The binder covers a largely nonpolar helix and two neighboring loops on its target, a DinB superfamily protein from unclassified Phycisphaerae. All structures and binding effects described here come from computation, not from experiment.

Target sequence: MHIAKSGITGSFASLQAVLGQLADVLAALNDEQYVRQPVGVIDGSFGGHVRHCLDHCESLCRGAASGLIDYDQRERGTPVETSRTAALAAIASIERSLAALDDAALTLPLRVTTLLAGDRAAITSDSSLGRELAFVLSHTVHHYALLAAICRTLGVPTPARFGFAPSTISYLDSPACAR

Starting minibinder, 63 residues: MSEAQREFLKALIRHYLERIDVGDFPPGNGEESEEALYFRRNIAWEFGLTDEEFEELMDEVRQ

Modelled complex:
């Protein structure tokens, strides 16, 4: 029995589950679909949205190590935006970082820097790794709604409940719900 | 808006309605919760839609 890793037992497993769904979708796309600019439809390619989500996950992982998160400080022009292979490698790297964390880390104090008006006025706020995990999860699920819509218009299949909250996915699959 | 953007918005609204159907937005009482209303308002604002235009698209998806 190897299914006990679900979001029932580990909070970071929820983010790992969401990243696994993305990996499945990336396998279903081709390279042209990944980089296509949907002119006049939405801003940004599929790859641009993936890069945005993965940047937040990486910031969370760095914050777990350093105690400081700046979601607005990110590497520009990375290969993640234009290469599905690079995106899959980034997912694997993030998953390795998450595997080193357990629920004891959720109370880790963090400082979060946010730009208020361009780069002139930055605010640094107190937070915790658990609070930032919840934000990154919510942010990622929100962007997955956009990705799901892109896939639907392209006729590309997505995993069941792609872009749903991890708690909803776990609930619907539980024995209690099946009864 | 273009036909392509209209079809994308209908796909996004379909996704939203699927989430509503399974109670994905807290508190999950089968109605549009405050969180669900914030989500749809953000989508409407992002694409420059009035509430009436959003409802029209939603009605089309529900057909």
């Amino acid at each position: 029995m190897h299914i006990a890793k679900s979001g029932i037992t580990g909070s970071f497993a929820s983010l790992q589950a969401v990243l696994g769904q993305l990996a499945d979708v990336l396998a279903a796309l081709n390279d042209e679909q990944y980089v296509r600019q949907p002119v006049g439809v939405i801003d940004g390619s599929f790859g641009g949205h993936v890069r945005h989500c993965l940047d937040h996950c990486e910031s969370l992982c760095r914050g777990a190590a350093s105690g400081l998160i700046d979601y607005d400080q990110r590497e520009r022009g990375t290969p993640v935006e234009t290469s599905r292979t690079a995106a899959l490698a980034a997912i694997a790297s993030i998953e390795r970082s998450l595997a080193a964390l357990d629920d004891a880390a959720l109370t880790l104090p963090l400082r979060v820097t946010t730009l208020l008006a361009g780069d002139r006025a930055a605010i640094t706020s107190d937070s915790s790794l658990g609070r930032e995990l919840a934000f990154v999860l919510s942010h990622t699920v929100h962007h997955y709604a956009l990705l799901a819509a892109i896939c639907r218009t392209l006729g590309v299949p997505t995993p069941a409940r792609f872009g749903f909250a991890p708690s909803t996915i776990s609930y619907l699959d539980s024995p209690a719900c099946a009864r | 808006m273009s036909e392509a953007q209209r079809e994308f918005l209908k796909a996004l609204i379909r996704h939203y309605l699927e989430r509503i159907d399974v109670g994905d937005f807290p508190p999950g009482n089968g109605e549009e919760s405050e969180e669900a209303l914030y989500f749809r308002r953000n989508i409407a604002w992002e694409f420059g839609l009035t509430d009436e235009e959003f409802e029209e698209l939603m009605d089309e998806v529900r057909q």

The first mutant combines Q5->K and R14->Q in binder helix 1 with E46->Q in helix 2. Q5 touches target V41 and hydrogen-bonds to its backbone, R14 lies against target R152, and E46 has no steady contact. Predicted affinity goes up. K5 keeps the packing without the hydrogen bond, while Q14 meets R152 without a positive charge. Relief of repulsion is a plausible cause, though no mutation is tested alone. This mutant becomes the current lead.

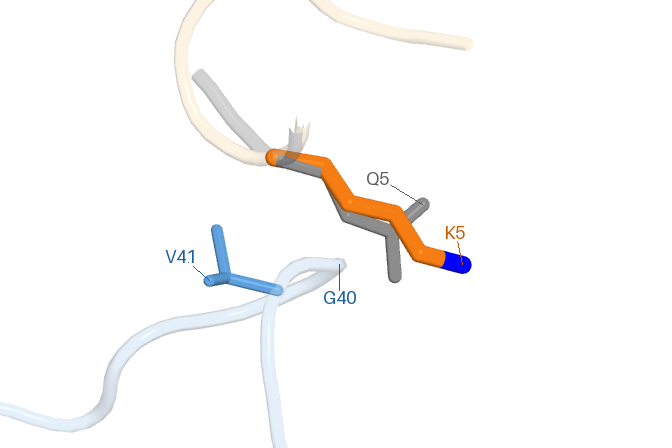
Q5->K beside target G40 and V41, with the old side chain gray, the new one orange and target residues blue. Here and below, any dashes link polar atoms that lie close in one sampled model; the discussion ignores those that don't recur across predictions.

Next come E7->K and V22->A in helix 1, E32->P in a loop and N42->M in helix 2. E7 grazes target T153, V22 touches target F164 and L172, and the others lack steady contacts. Given these mutations, the binder is expected to bind better. K7 settles against T153, A22 retains only F164, and M42 brushes target H142. Binder Q46 gains a hydrogen bond to H142, and binder F47 reaches target L146. A closer fit along the target helix may explain the gain, and all four mutations are carried forward.

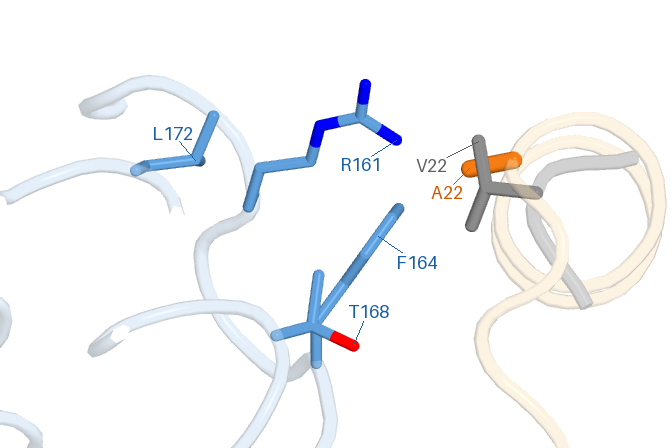
V22->A with target R161, F164, T168 and L172.

Y16->H in helix 1, P26->D in a loop and A44->T in helix 2 replace residues with no steady target contact. The predicted binding verdict is neutral. H16 grazes target A145 and binder K7 bonds to the backbone of target T153, but binder F39, Q46 and F47 each lose a contact. These changes may offset one another, and the current lead stays.

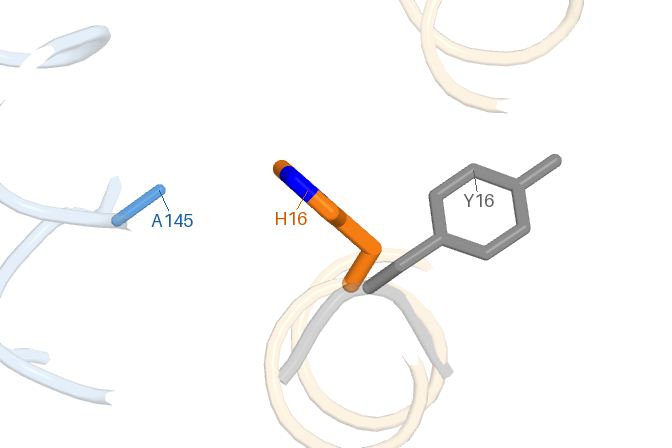
Y16->H near target A145.

Another mutant joins S2->L, near the N-terminus, to A11->Y, H15->T and R19->M in helix 1. On the target, S2 brushes G40, A11 meets A149 and R152, H15 nestles among A145, A148, G163 and F164, and R19 touches F164. Computed affinity drops sharply, and the mutant is discarded. No reliable bound arrangement emerges, so crowding by Y11 and loss of the histidine's packing are only possible explanations.

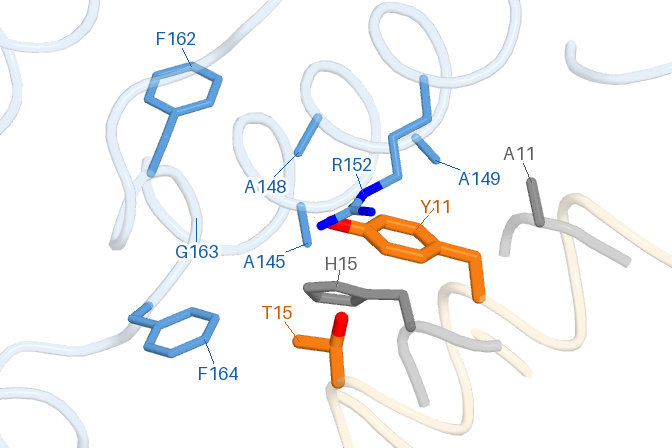
H15->T and A11->Y with target A145, A148, A149, R152 and F162 to F164.

Y38->G in helix 2 and E52->A in helix 3 trim side chains that make no steady contact with the target. With this pair, the binder is predicted to bind better. Neither replacement gains a contact, so the interface does not explain the result. Both mutations join the current lead.

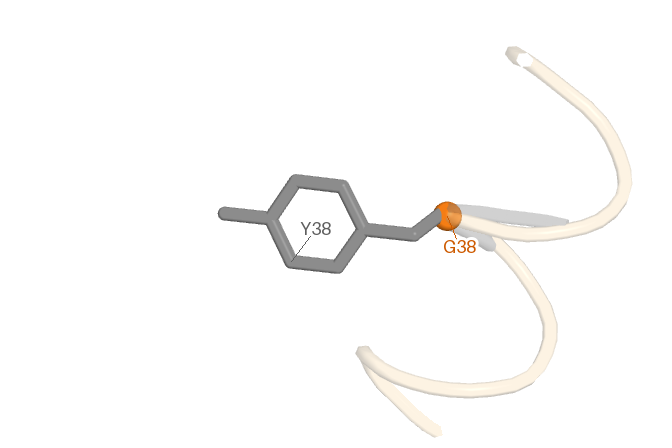
Y38->G, with the old binder overlaid on the new pose and no target residue close enough to draw.

E18->M, R19->I, A22->E and G23->F alter the end of helix 1 and the following loop. E18 forms a salt bridge with target R152, R19 and A22 rest on target F164, and G23 has no steady partner. The computed verdict is strongly unfavorable, and the current lead stands. The mutant cannot be placed with confidence. Removing the salt bridge and putting a carboxylate beside an aromatic ring could both be costly.

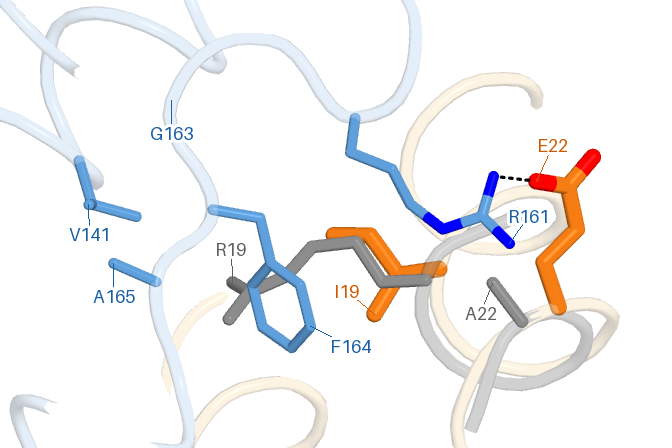
R19->I and A22->E with target V141, R161, G163, F164 and A165.

L12->Y and A22->L enlarge two helix 1 residues. L12 covers target A145, L146 and A149, while A22 touches target F164. Predicted affinity falls steeply. Both replacements keep those partners, but binder F39 leaves A145 and binder Q46 loses its bond to target H142. The tyrosine may wedge helix 2 away, although L22 could contribute. Neither is kept.

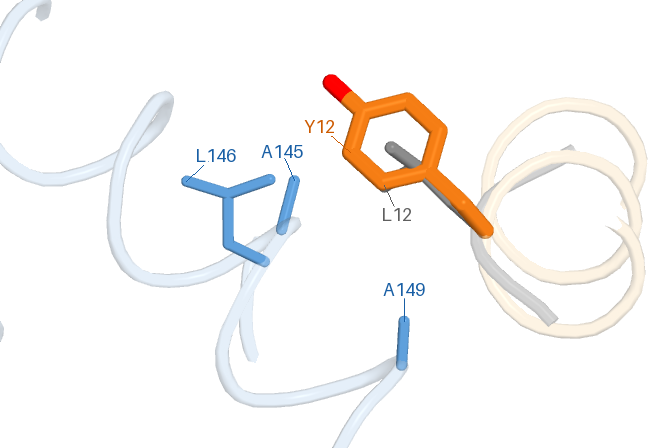
L12->Y with target A145, L146 and A149.

Y16->H returns, now with N29->G in a loop and D59->A in helix 3. None of the original residues steadily touches the target. So changed, the binder is expected to bind worse, and the set is dropped. H16 again skims target A145, and binder F39, Q46 and F47 again lose contacts, although binder D24 gains target T168. The repetition suggests that H16 disturbs helix 2, but the earlier neutral result cautions against blaming it alone.

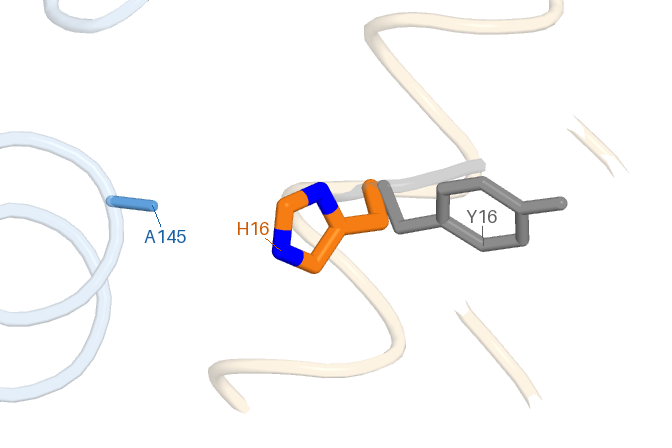
Y16->H in this mutant, beside target A145.

K5->M and E18->R lie toward opposite ends of helix 1, where K5 touches target V41 and E18 pairs with target R152. The predicted verdict is heavily unfavorable. M5 preserves the packing, but R18 sets one positive charge beside another. Turning attraction into repulsion probably outweighs a new hydrogen bond from binder Q14 to R152. The current lead is unchanged.

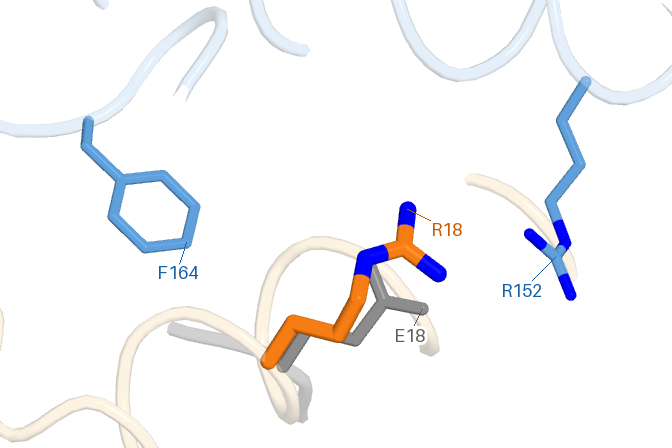
E18->R with target R152 and F164.

The next mutant carries K5->R, A11->V, P26->Y and Q46->E. On the target, K5 touches V41, A11 meets A149 and R152, and Q46 bonds to H142; loop residue P26 has no steady partner. Modelled affinity is far lower, and the mutant is set aside. R5 adds a bond to the V41 backbone and V11 keeps its neighbors, but E46 loses H142. Binder K7, L12 and Q14 each shed a contact, while A22 and F39 each gain one. Both the lost bond and a branched valine crowding helix 1 may matter.

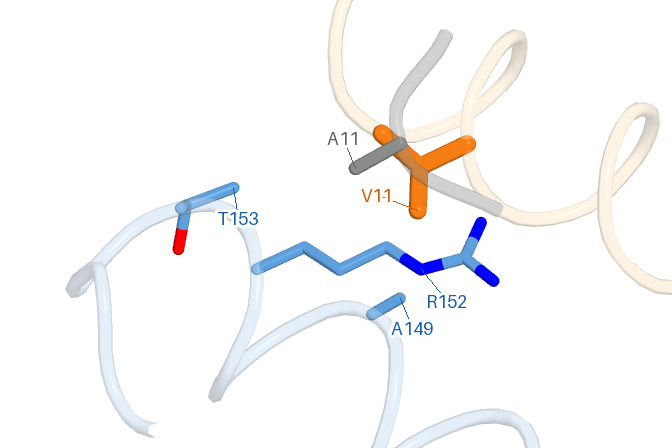
A11->V with target A149, R152 and T153.

M42->L and F47->K alter helix 2, where M42 rests on target H142 and F47 on target I42 and L146. With these mutations, the binder is predicted to bind much worse. Both new side chains only graze the target, and binder F39 and Q46 lose contacts, though binder Y16 gains one. Charged lysine probably substitutes poorly for a ring on this nonpolar patch. Neither mutation is retained.

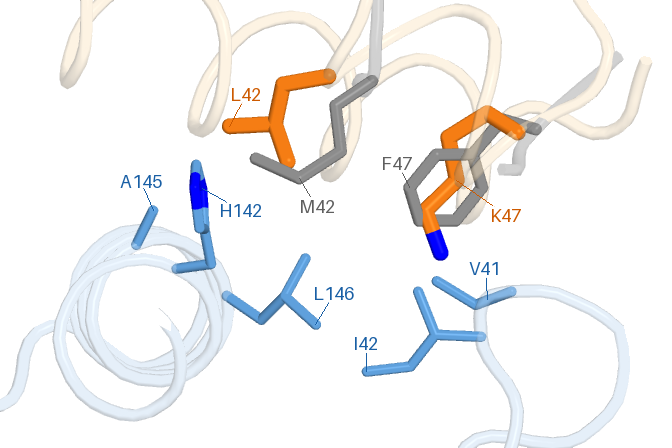
F47->K and M42->L with target V41, I42, H142, A145 and L146.

Y16->K, L37->E, A44->T and V61->A span all three binder helices, at positions without steady target contacts. The computed verdict is unfavorable, so the current lead remains. The replacements gain no partners. Binder K7 bonds to the backbone of target T153, but binder F39, M42 and Q46 lose their hold on target A145 and H142. Altered packing within the binder may be responsible.

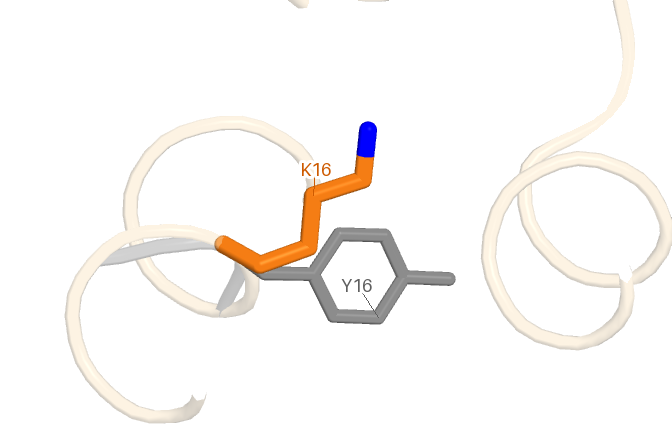
Y16->K, with no target residue close enough to draw.

F8->Y and R19->K are conservative mutations in helix 1. F8 sits among target V41, I42, A149 and I150, and R19 lies on target F164. Predicted affinity goes down, and the pair is dropped. Y8 and K19 add hydrogen bonds to the target backbone at L146 and G163, respectively, and binder E35 reaches target A165. Yet binder L12, H15 and D24 each lose a contact. The new bonds may not repay that loss and the cost of burying a hydroxyl.

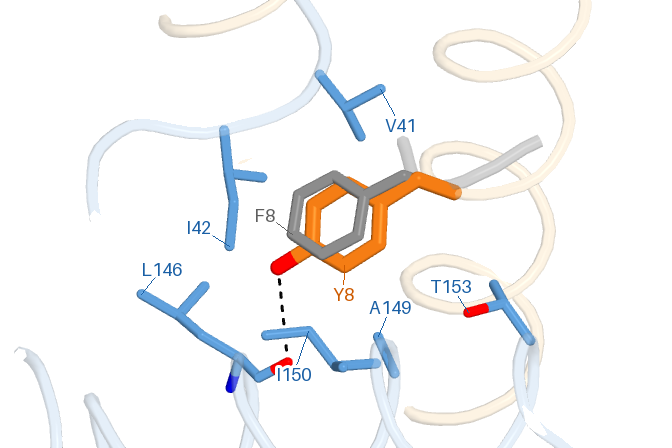
F8->Y with target V41, I42, L146, A149, I150 and T153.

R19->Y in helix 1 and Q46->Y in helix 2 replace partners of target F164 and H142, respectively. Given both tyrosines, the binder is expected to bind far worse. Y19 keeps F164 and bonds to the backbone of target A165, while Y46 trades H142 for target I42 and the backbone of D43. The binder shifts, and its L12 and D24 lose contacts, suggesting that the rings do not fit the original arrangement. The current lead stays.

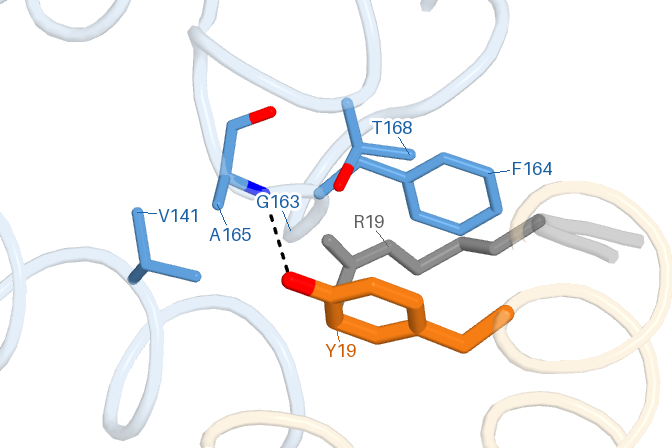
R19->Y with target V141, G163, F164, A165 and T168.

D24->S changes the loop after helix 1, and F47->R changes helix 2. D24 touches target F164 and A165 and bonds to the latter's backbone, while F47 covers target I42 and L146. The predicted verdict is strongly unfavorable. S24 has no steady contact, R47 merely brushes L146, and the binder shifts, losing contacts at its F39 and Q46. Two separate anchors appear to weaken together, and neither mutation is kept.

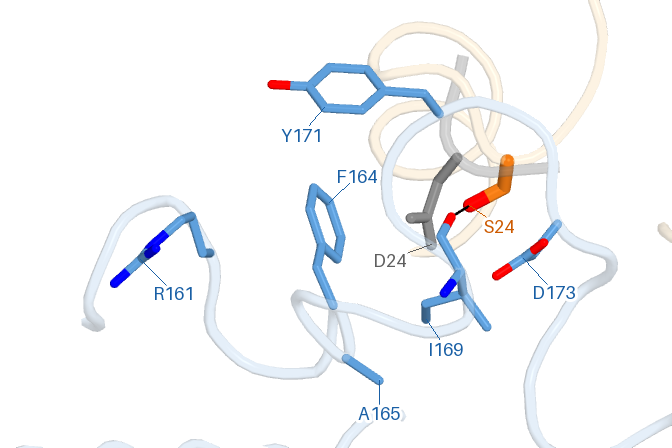
D24->S with target R161, F164, A165, I169, Y171 and D173.

The best design overall is the fifth mutant, which accumulates Q5->K, E7->K, R14->Q, V22->A, E32->P, Y38->G, N42->M, E46->Q and E52->A. Its interface is confidently modelled, and it is predicted to bind far better than the starting design.

Final sequence: MSEAKRKFLKALIQHYLERIDAGDFPPGNGEPSEEALGFRRMIAWQFGLTDAEFEELMDEVRQ

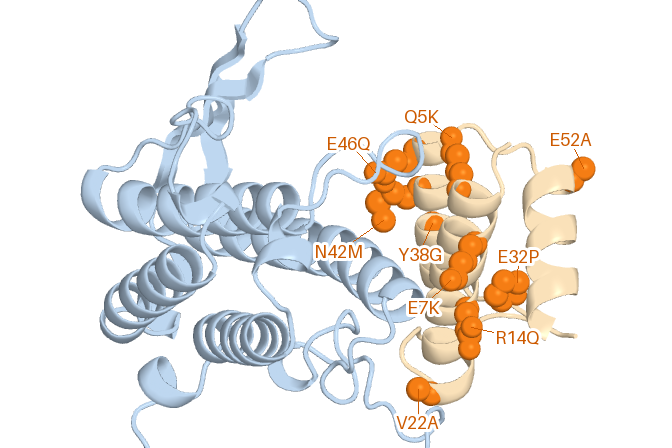
The final complex, with the target pale blue, the binder pale orange and side chains that differ from the start as orange spheres.

Because the mutations come in groups, preferences at single positions remain inferences. The predictions favor a nonpolar core of binder F8, L12 and F47 over target V41, I42 and the helix face from A145 to I150, with a small residue at binder position 11 and histidine at 15. Beside target R152, they favor an acid at binder position 18 and a neutral side chain at 14. Binder R19, a compact A22 and D24 surround target F164, with D24 also bonding to the loop backbone, while binder F39, M42 and Q46 hold target A145 and H142. The predictions argue against positive charge facing target R152, extra bulk at binder positions 11 and 12, a basic residue at 47, and hydrogen bonds gained at the expense of existing packing.